# Substitutions in a nanobody directed at the ribonuclease VapC

The target is the ribonuclease VapC from Bacteroidota. The site considered here is formed mainly by helices and their adjoining loops, and it mixes aliphatic and aromatic side chains with polar groups, including several glutamates. The binder is a nanobody (VHH) of 120 residues. All interfaces are computed models, and all effects on binding are predicted from them rather than measured.

Target sequence: MSDERVLVDTNVLIHQINGDAAIEKLLQGKKVHISFITEVELLSFPGYTVEERAAVKAWLKEFVISDVNAGIKTIAIDLRSRYHLKLADAFVAATAAHWHIPLITQDKHFRKLKGEVELREV

Starting nanobody sequence: EVQLVESGGGLVQAGGSLRLSCAASGFDVSYHYITWYRQAPGKEREWVAAITFGGSLDYADSVKGRFTISRDNSKNTVYLQMNSLKPEDTAVYYCNVLGADDDRPPFGYWGQGTQVTVSS

A model of the two together, with the target as the first chain:
Amino acid sequence: MSDERVLVDTNVLIHQINGDAAIEKLLQGKKVHISFITEVELLSFPGYTVEERAAVKAWLKEFVISDVNAGIKTIAIDLRSRYHLKLADAFVAATAAHWHIPLITQDKHFRKLKGEVELREV
Amino acid sequence: EVQLVESGGGLVQAGGSLRLSCAASGFDVSYHYITWYRQAPGKEREWVAAITFGGSLDYADSVKGRFTISRDNSKNTVYLQMNSLKPEDTAVYYCNVLGADDDRPPFGYWGQGTQVTVSS
């Protein structure tokens, strides 16, 4: 299928798993990436049973998970400092910027980053 | 209300076949990530196979080539065809869906399971 890479934030991924047909159509055929931040956010919910956390972990294997590196940290520091981003948002945006991958998001807070990251608003 | 009901388990000789069904209600299987798991006595629940939103199939290495996951959207049912069964496939088999009830965070919904026993 398509070789296009996209990065999604946590909320977009939640809408996908909840059966949002528009999100699924948007992501179909693409190589979907997530930041390690999204992995941490989804696996750290305190209300999960052992079985639920295992199921979420298995589902996350469907995605390319980008860990932090020095380049991503450098970009995250810059973006957080200049745009006053929350830490998690800074790492998500920095991951997309570092790998030159479009960020698909519903979060209006990313709009101020149009010159830094290719945004696809949904 | 979200419900999953597994059926089709039973006793079968090694080398035999079984077809498991997971009948779903309260959500549309065509828009969800549906997974088969199994749990042998004294062991952790093990991921077996999954079907994605787009219809892509994925399998644990231990079952590749022997098991096939499929779905019939008109019956809102997911299947696990199990061929060339081995005694080590003996387990309770469960189907699972994540996020079927617009949950935040997404929660897993499980059926009660169906027993598969493979005798040598």

Residues are numbered sequentially along each chain, not by an antibody scheme. In the starting model, CDR1 and CDR2 lie against target residues that include I17, N18, E24 and W59. CDR3 reaches from target I14 to F45, Y48 and the helix bearing E52 and A55, which the nanobody framework also touches. Each variant is compared with the parent sequence, meaning the best design at that point.

## H32R and P105I

For H32R in CDR1 combined with P105I in CDR3, the predicted outcome is a large gain of affinity. Binder R32, like the histidine before it, hydrogen-bonds to the backbone of target I17 and rests against N18. Binder I105 retains the proline's contacts with target F45 and Y48. Elsewhere, binder A100 gains contact with target I14, while binder W47 leaves target A58.

Isoleucine may fit the aromatic pair better or relax the loop, but the unchanged partners explain little, and neither substitution can be credited alone. Both enter the parent sequence.

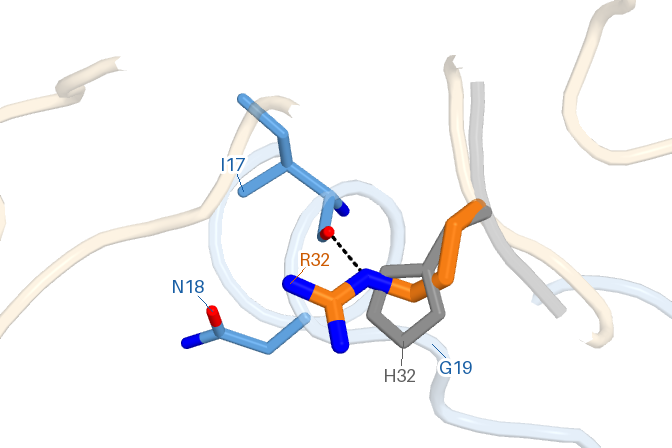
H32R beside target I17, N18 and G19, with the old side chain in gray, the new one in orange and target residues in blue. Dashes in these pictures mark polar contacts in a single prediction; the text goes by what most predictions agree on, which may be fewer bonds.

## G99Q

Carrying G99Q in CDR3, the binder is predicted to interact with the target more strongly than the parent sequence does. The glycine only grazes target I17 and N18, and the glutamine only grazes N18, so direct contact does not account for the gain. The effect may be indirect: the hydrogen bond from binder R32 moves from the backbone of target I17 to that of N18, and binder F107 gains contacts with target F45 and Y48. G99Q is carried forward.

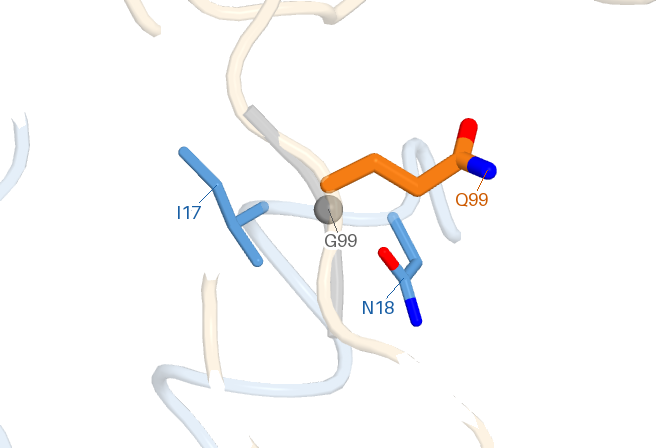
G99Q with target I17 and N18.

## G54D

In predicted binding, the G54D variant is essentially unchanged. This CDR2 glycine forms a backbone hydrogen bond to target E24, whereas the aspartate hardly reaches that residue. Binder F53 gains contact with target L27, which may offset the lost bond. The parent sequence keeps G54.

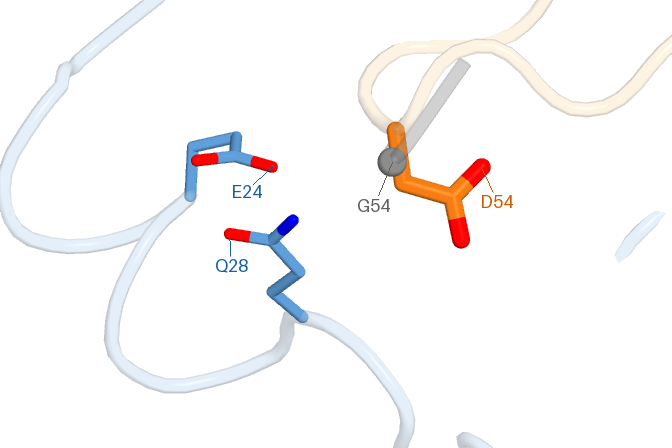
G54D with target E24 and Q28.

## F107R

Against this target, F107R in CDR3 is predicted to be favorable. The phenylalanine lies against target F45, Y48 and E52, and the arginine exchanges this packing for a salt bridge with E52. Binder G108 adds a backbone hydrogen bond to the same glutamate, and binder P106 gains contact with target I17. A positive side chain plausibly suits this acidic part of the site better than an aromatic ring. F107R joins the parent sequence.

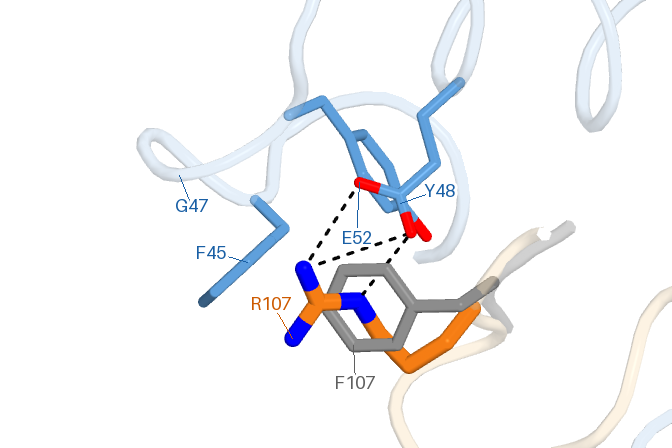
F107R with target F45, G47, Y48 and E52.

## L98D and A100I

For L98D with A100I, both in CDR3, the predicted outcome is a large loss of affinity. In the parent, binder L98 sits on target A55, V56 and W59, while binder A100 touches target I14 and hydrogen-bonds through its backbone to N18. The variant cannot be placed reliably on the target, so its contacts are unknown. Burying a carboxylate against a hydrophobic patch is probably costly, but the larger residue at position 100 may also contribute. Neither substitution is kept.

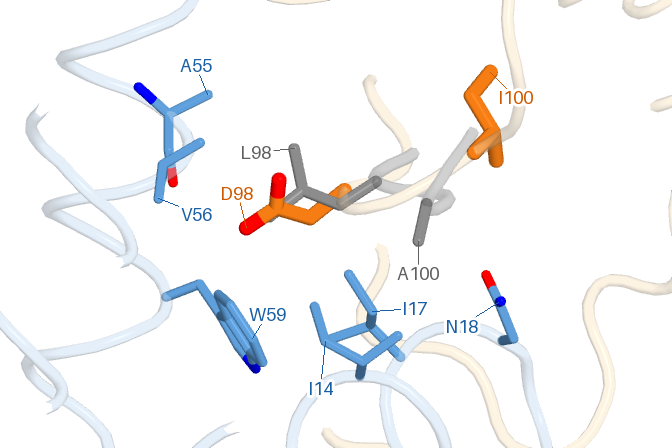
L98D and A100I, laid onto the parent's pose, with target I14, I17, N18, A55, V56 and W59.

## Y33V and G54S

Carrying Y33V in CDR1 and G54S in CDR2, the binder forms a much weaker predicted interaction than the parent sequence. The tyrosine spans target W59 and E62, but valine reaches only W59. Serine hydrogen-bonds to target E62, replacing the glycine's backbone bond to E24. Binder Y31 also loses target G19 and A21, suggesting that the loops sit differently. The loss cannot be assigned to one substitution, and both are dropped.

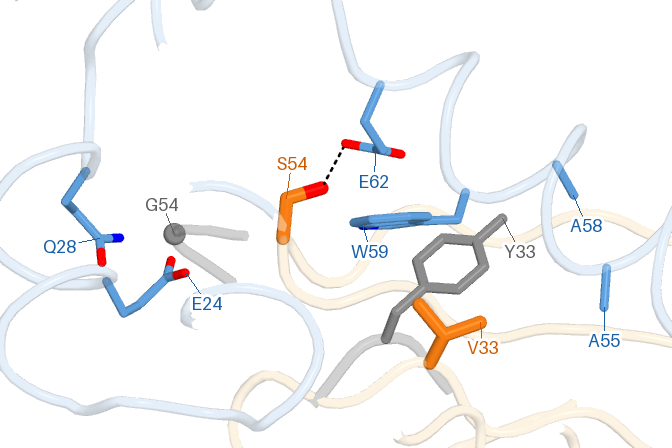
Y33V and G54S with target E24, Q28, A55, A58, W59 and E62.

## R104G

In terms of predicted binding, the R104G variant is impaired. This CDR3 arginine rests against target I14, whereas glycine makes only glancing contact with I14 and F45. Removing the side chain probably uncovers hydrophobic surface and may make the loop more flexible. The parent sequence retains R104.

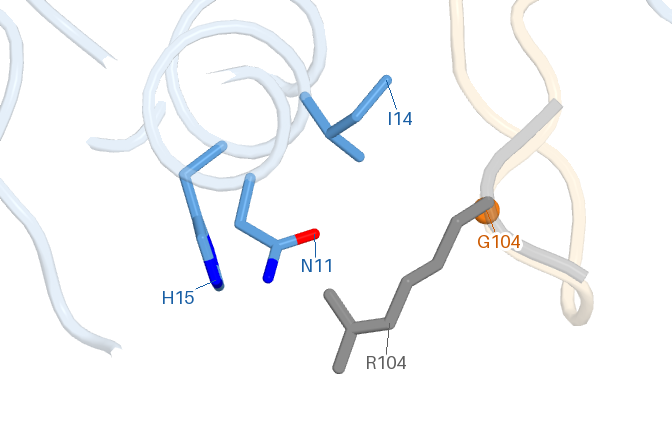
R104G with target N11, I14 and H15.

## Y31F and R104G

Pairing Y31F in CDR1 with R104G in CDR3 is predicted to be unfavorable. Phenylalanine preserves the tyrosine's contacts with target G19 and E24 but loses A21, and the glycine again only brushes target I14 and F45. Since R104G is unfavorable alone, Y31F evidently fails to rescue it, although its own effect remains uncertain. The parent sequence stands.

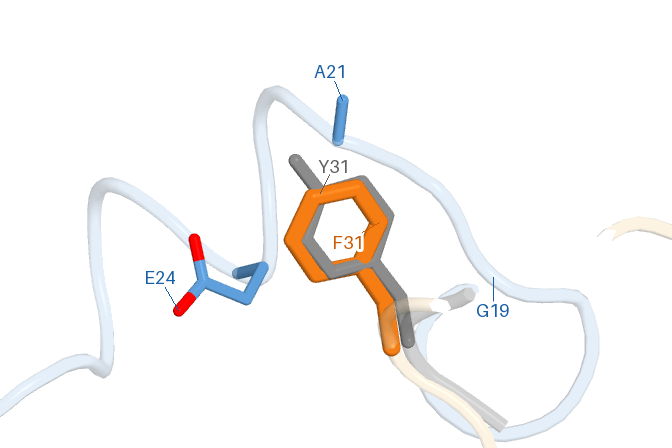
Y31F with target G19, A21 and E24.

## G108K

For G108K in CDR3, the prediction is a large loss of affinity. Lysine keeps the glycine's backbone hydrogen bond to target E52 and adds packing against it, but forms no salt bridge despite the opposite charge. Meanwhile, binder Y33 loses target W59, and framework Y37 shifts from target A55 to E51. A long side chain here may displace the binder along the helix. The substitution is not retained.

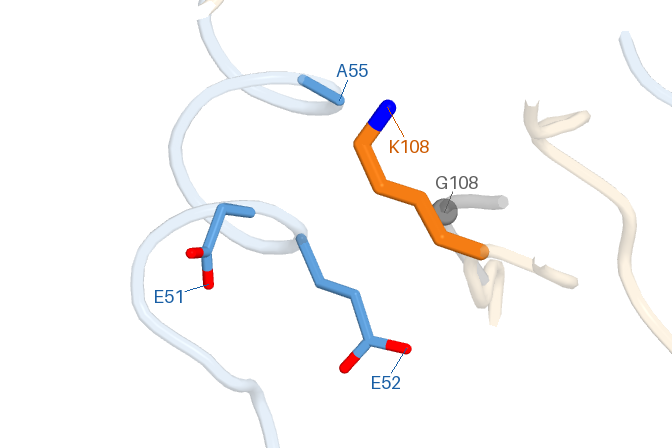
G108K with target E51, E52 and A55.

## G54D in the parent containing R107

With G54D in CDR2, now in the presence of R107, the binder's predicted interaction roughly matches that of the parent sequence. The backbone hydrogen bond to target E24 again gives way to marginal contact, and binder F53 loses target V32 and E62. Neutral results in both backgrounds suggest that this bond is dispensable. G54 stays in place.

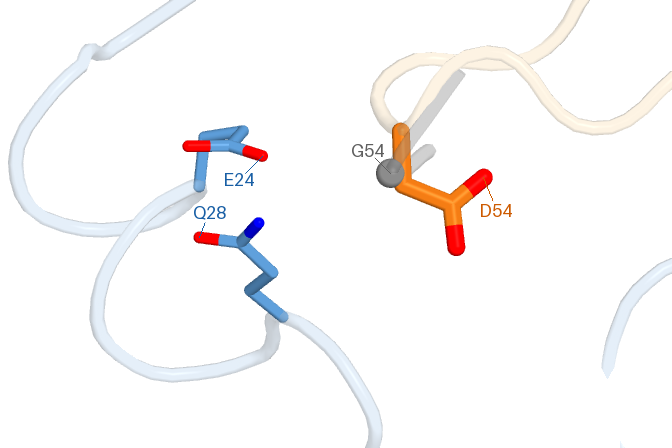
G54D beside target E24 and Q28.

## A100W

Modelled binding is impaired in the A100W variant. The tryptophan keeps this CDR3 alanine's contact with target I14 and its backbone bond to N18, and also reaches I17. However, binder P106 loses both target I14 and I17. The large ring seems to compete for surface that the loop already covers. The parent sequence keeps A100.

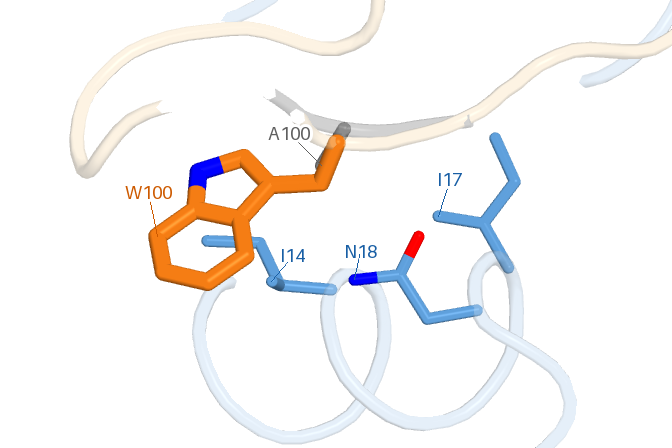
A100W with target I14, I17 and N18.

## L98Y

Against this target, L98Y in CDR3 is predicted to be strongly unfavorable. Like leucine, tyrosine touches target A55 and W59, but it trades V56 for E52. Binder Y31 and Y37 also lose target G19 and A55, respectively. A flat ring with a polar tip probably fits this patch less well than a branched aliphatic side chain. L98 is retained.

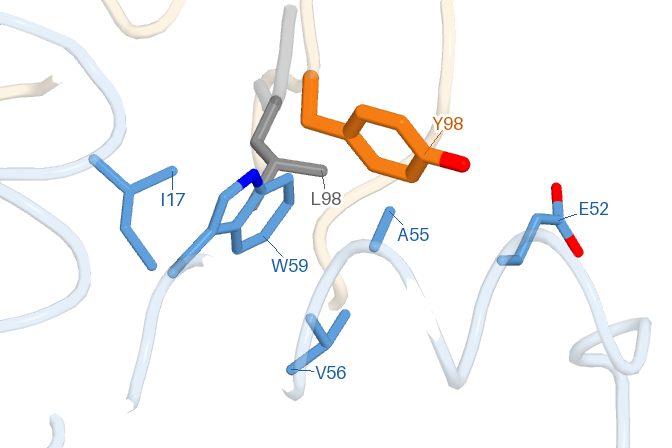
L98Y with target I17, E52, A55, V56 and W59.

## A100V

For A100V in CDR3, the predicted outcome is a loss of affinity. Valine preserves the alanine's contact with target I14 and its backbone bond to N18, so the local contacts leave the result unexplained. Elsewhere, the hydrogen bond from binder R32 returns from the backbone of target N18 to that of I17. Together with A100W, this suggests little room for added bulk at position 100. The variant is set aside.

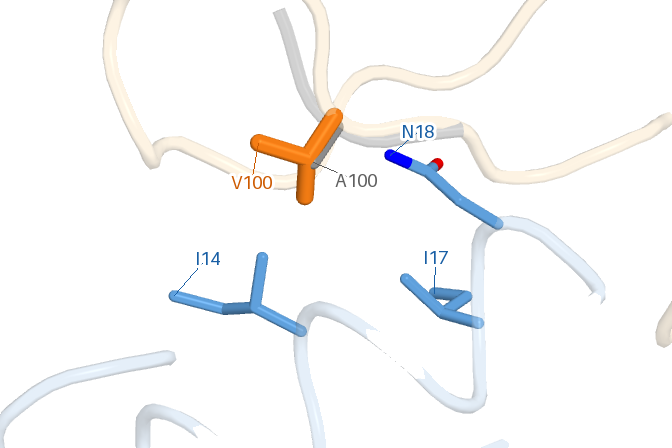
A100V with target I14, I17 and N18.

## Y33L

Carrying Y33L in CDR1, the binder is expected to hold the target about as strongly as the parent sequence does. Leucine keeps the tyrosine's contact with target W59 and gives up E62, while binder F53 gains target I17 and W59. An aromatic ring thus appears unnecessary at position 33. With no clear gain, the parent sequence keeps Y33.

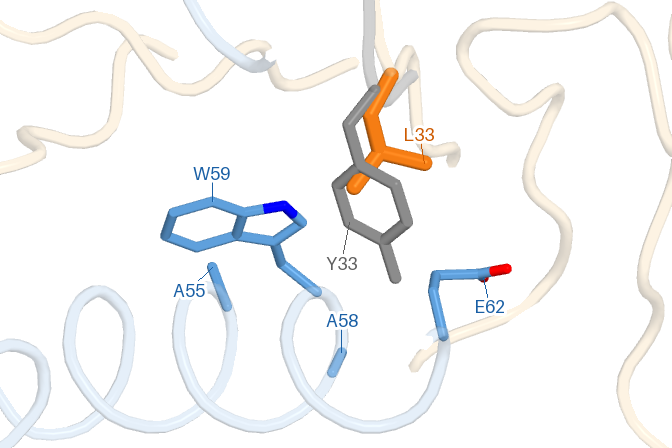
Y33L with target A55, A58, W59 and E62.

## T52N and L98W

In predicted binding, the variant combining T52N in CDR2 with L98W in CDR3 is impaired. Asparagine touches target E62, as threonine does. Tryptophan retains the leucine's contacts with target A55, V56 and W59 and adds Y48 and E52, but binder Y37 loses target A55, and binder G54 loses its bond to target E24. Crowding by the ring is plausible, although an effect of T52N cannot be excluded. Neither substitution is adopted.

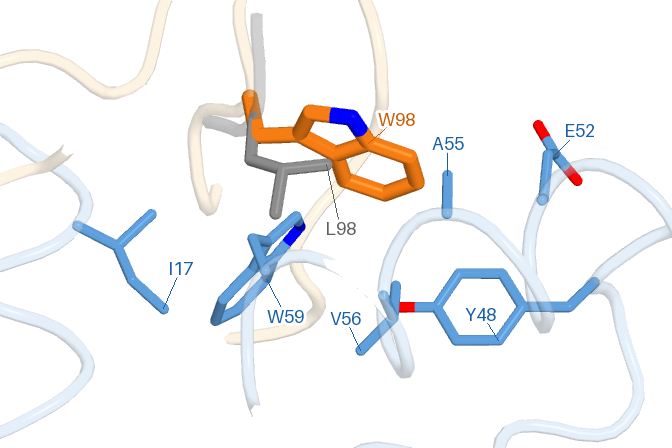
L98W with target I17, Y48, E52, A55, V56 and W59.

## The design combining H32R, G99Q, P105I and F107R

The best design overall carries H32R, G99Q, P105I and F107R. Its interface is modelled with confidence, and its predicted binding is far better than that of the starting nanobody.

Final sequence: EVQLVESGGGLVQAGGSLRLSCAASGFDVSYRYITWYRQAPGKEREWVAAITFGGSLDYADSVKGRFTISRDNSKNTVYLQMNSLKPEDTAVYYCNVLQADDDRIPRGYWGQGTQVTVSS

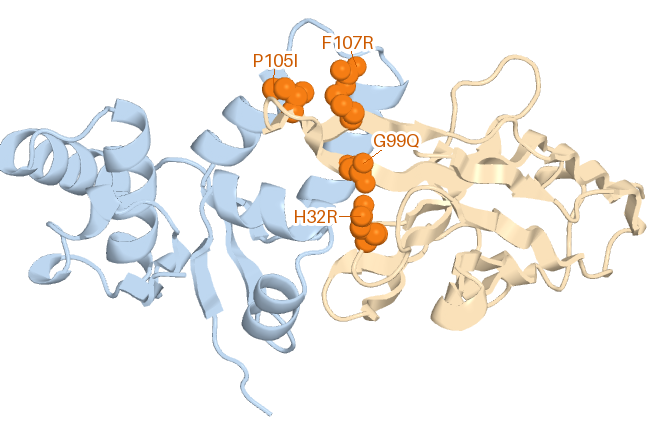
The final complex, with the target in pale blue, the binder in pale orange and side chains that differ from the start as orange spheres.

The predictions favor a closely fitted hydrophobic CDR3 surface. Binder L98 covers target A55, V56 and W59, while a small A100 and a long R104 in the binder meet target I14. Binder I105 lies on target F45 and Y48, and binder P106 on target I14, I17 and L42. Polar contacts complete the fit: target E52 pairs with a positive side chain at binder position 107 and the backbone of G108, while target N18 bonds to binder R32 and the backbone of A100. Glutamine is preferred to glycine at binder position 99, perhaps indirectly, and R32 and I105 are supported only as a pair.

In CDR1 and CDR2, binder Y31, Y33 and F53 supply further packing, with leucine tolerated at position 33 and aspartate at 54. The predictions disfavor enlarging A100, removing the side chain of R104, placing lysine at 108 or replacing L98 with tyrosine. Aspartate and tryptophan at 98 also look unpromising, although each appears only alongside another substitution. Overall, the models favor side chains that match the available space and local charge over larger ones that merely touch more of the target.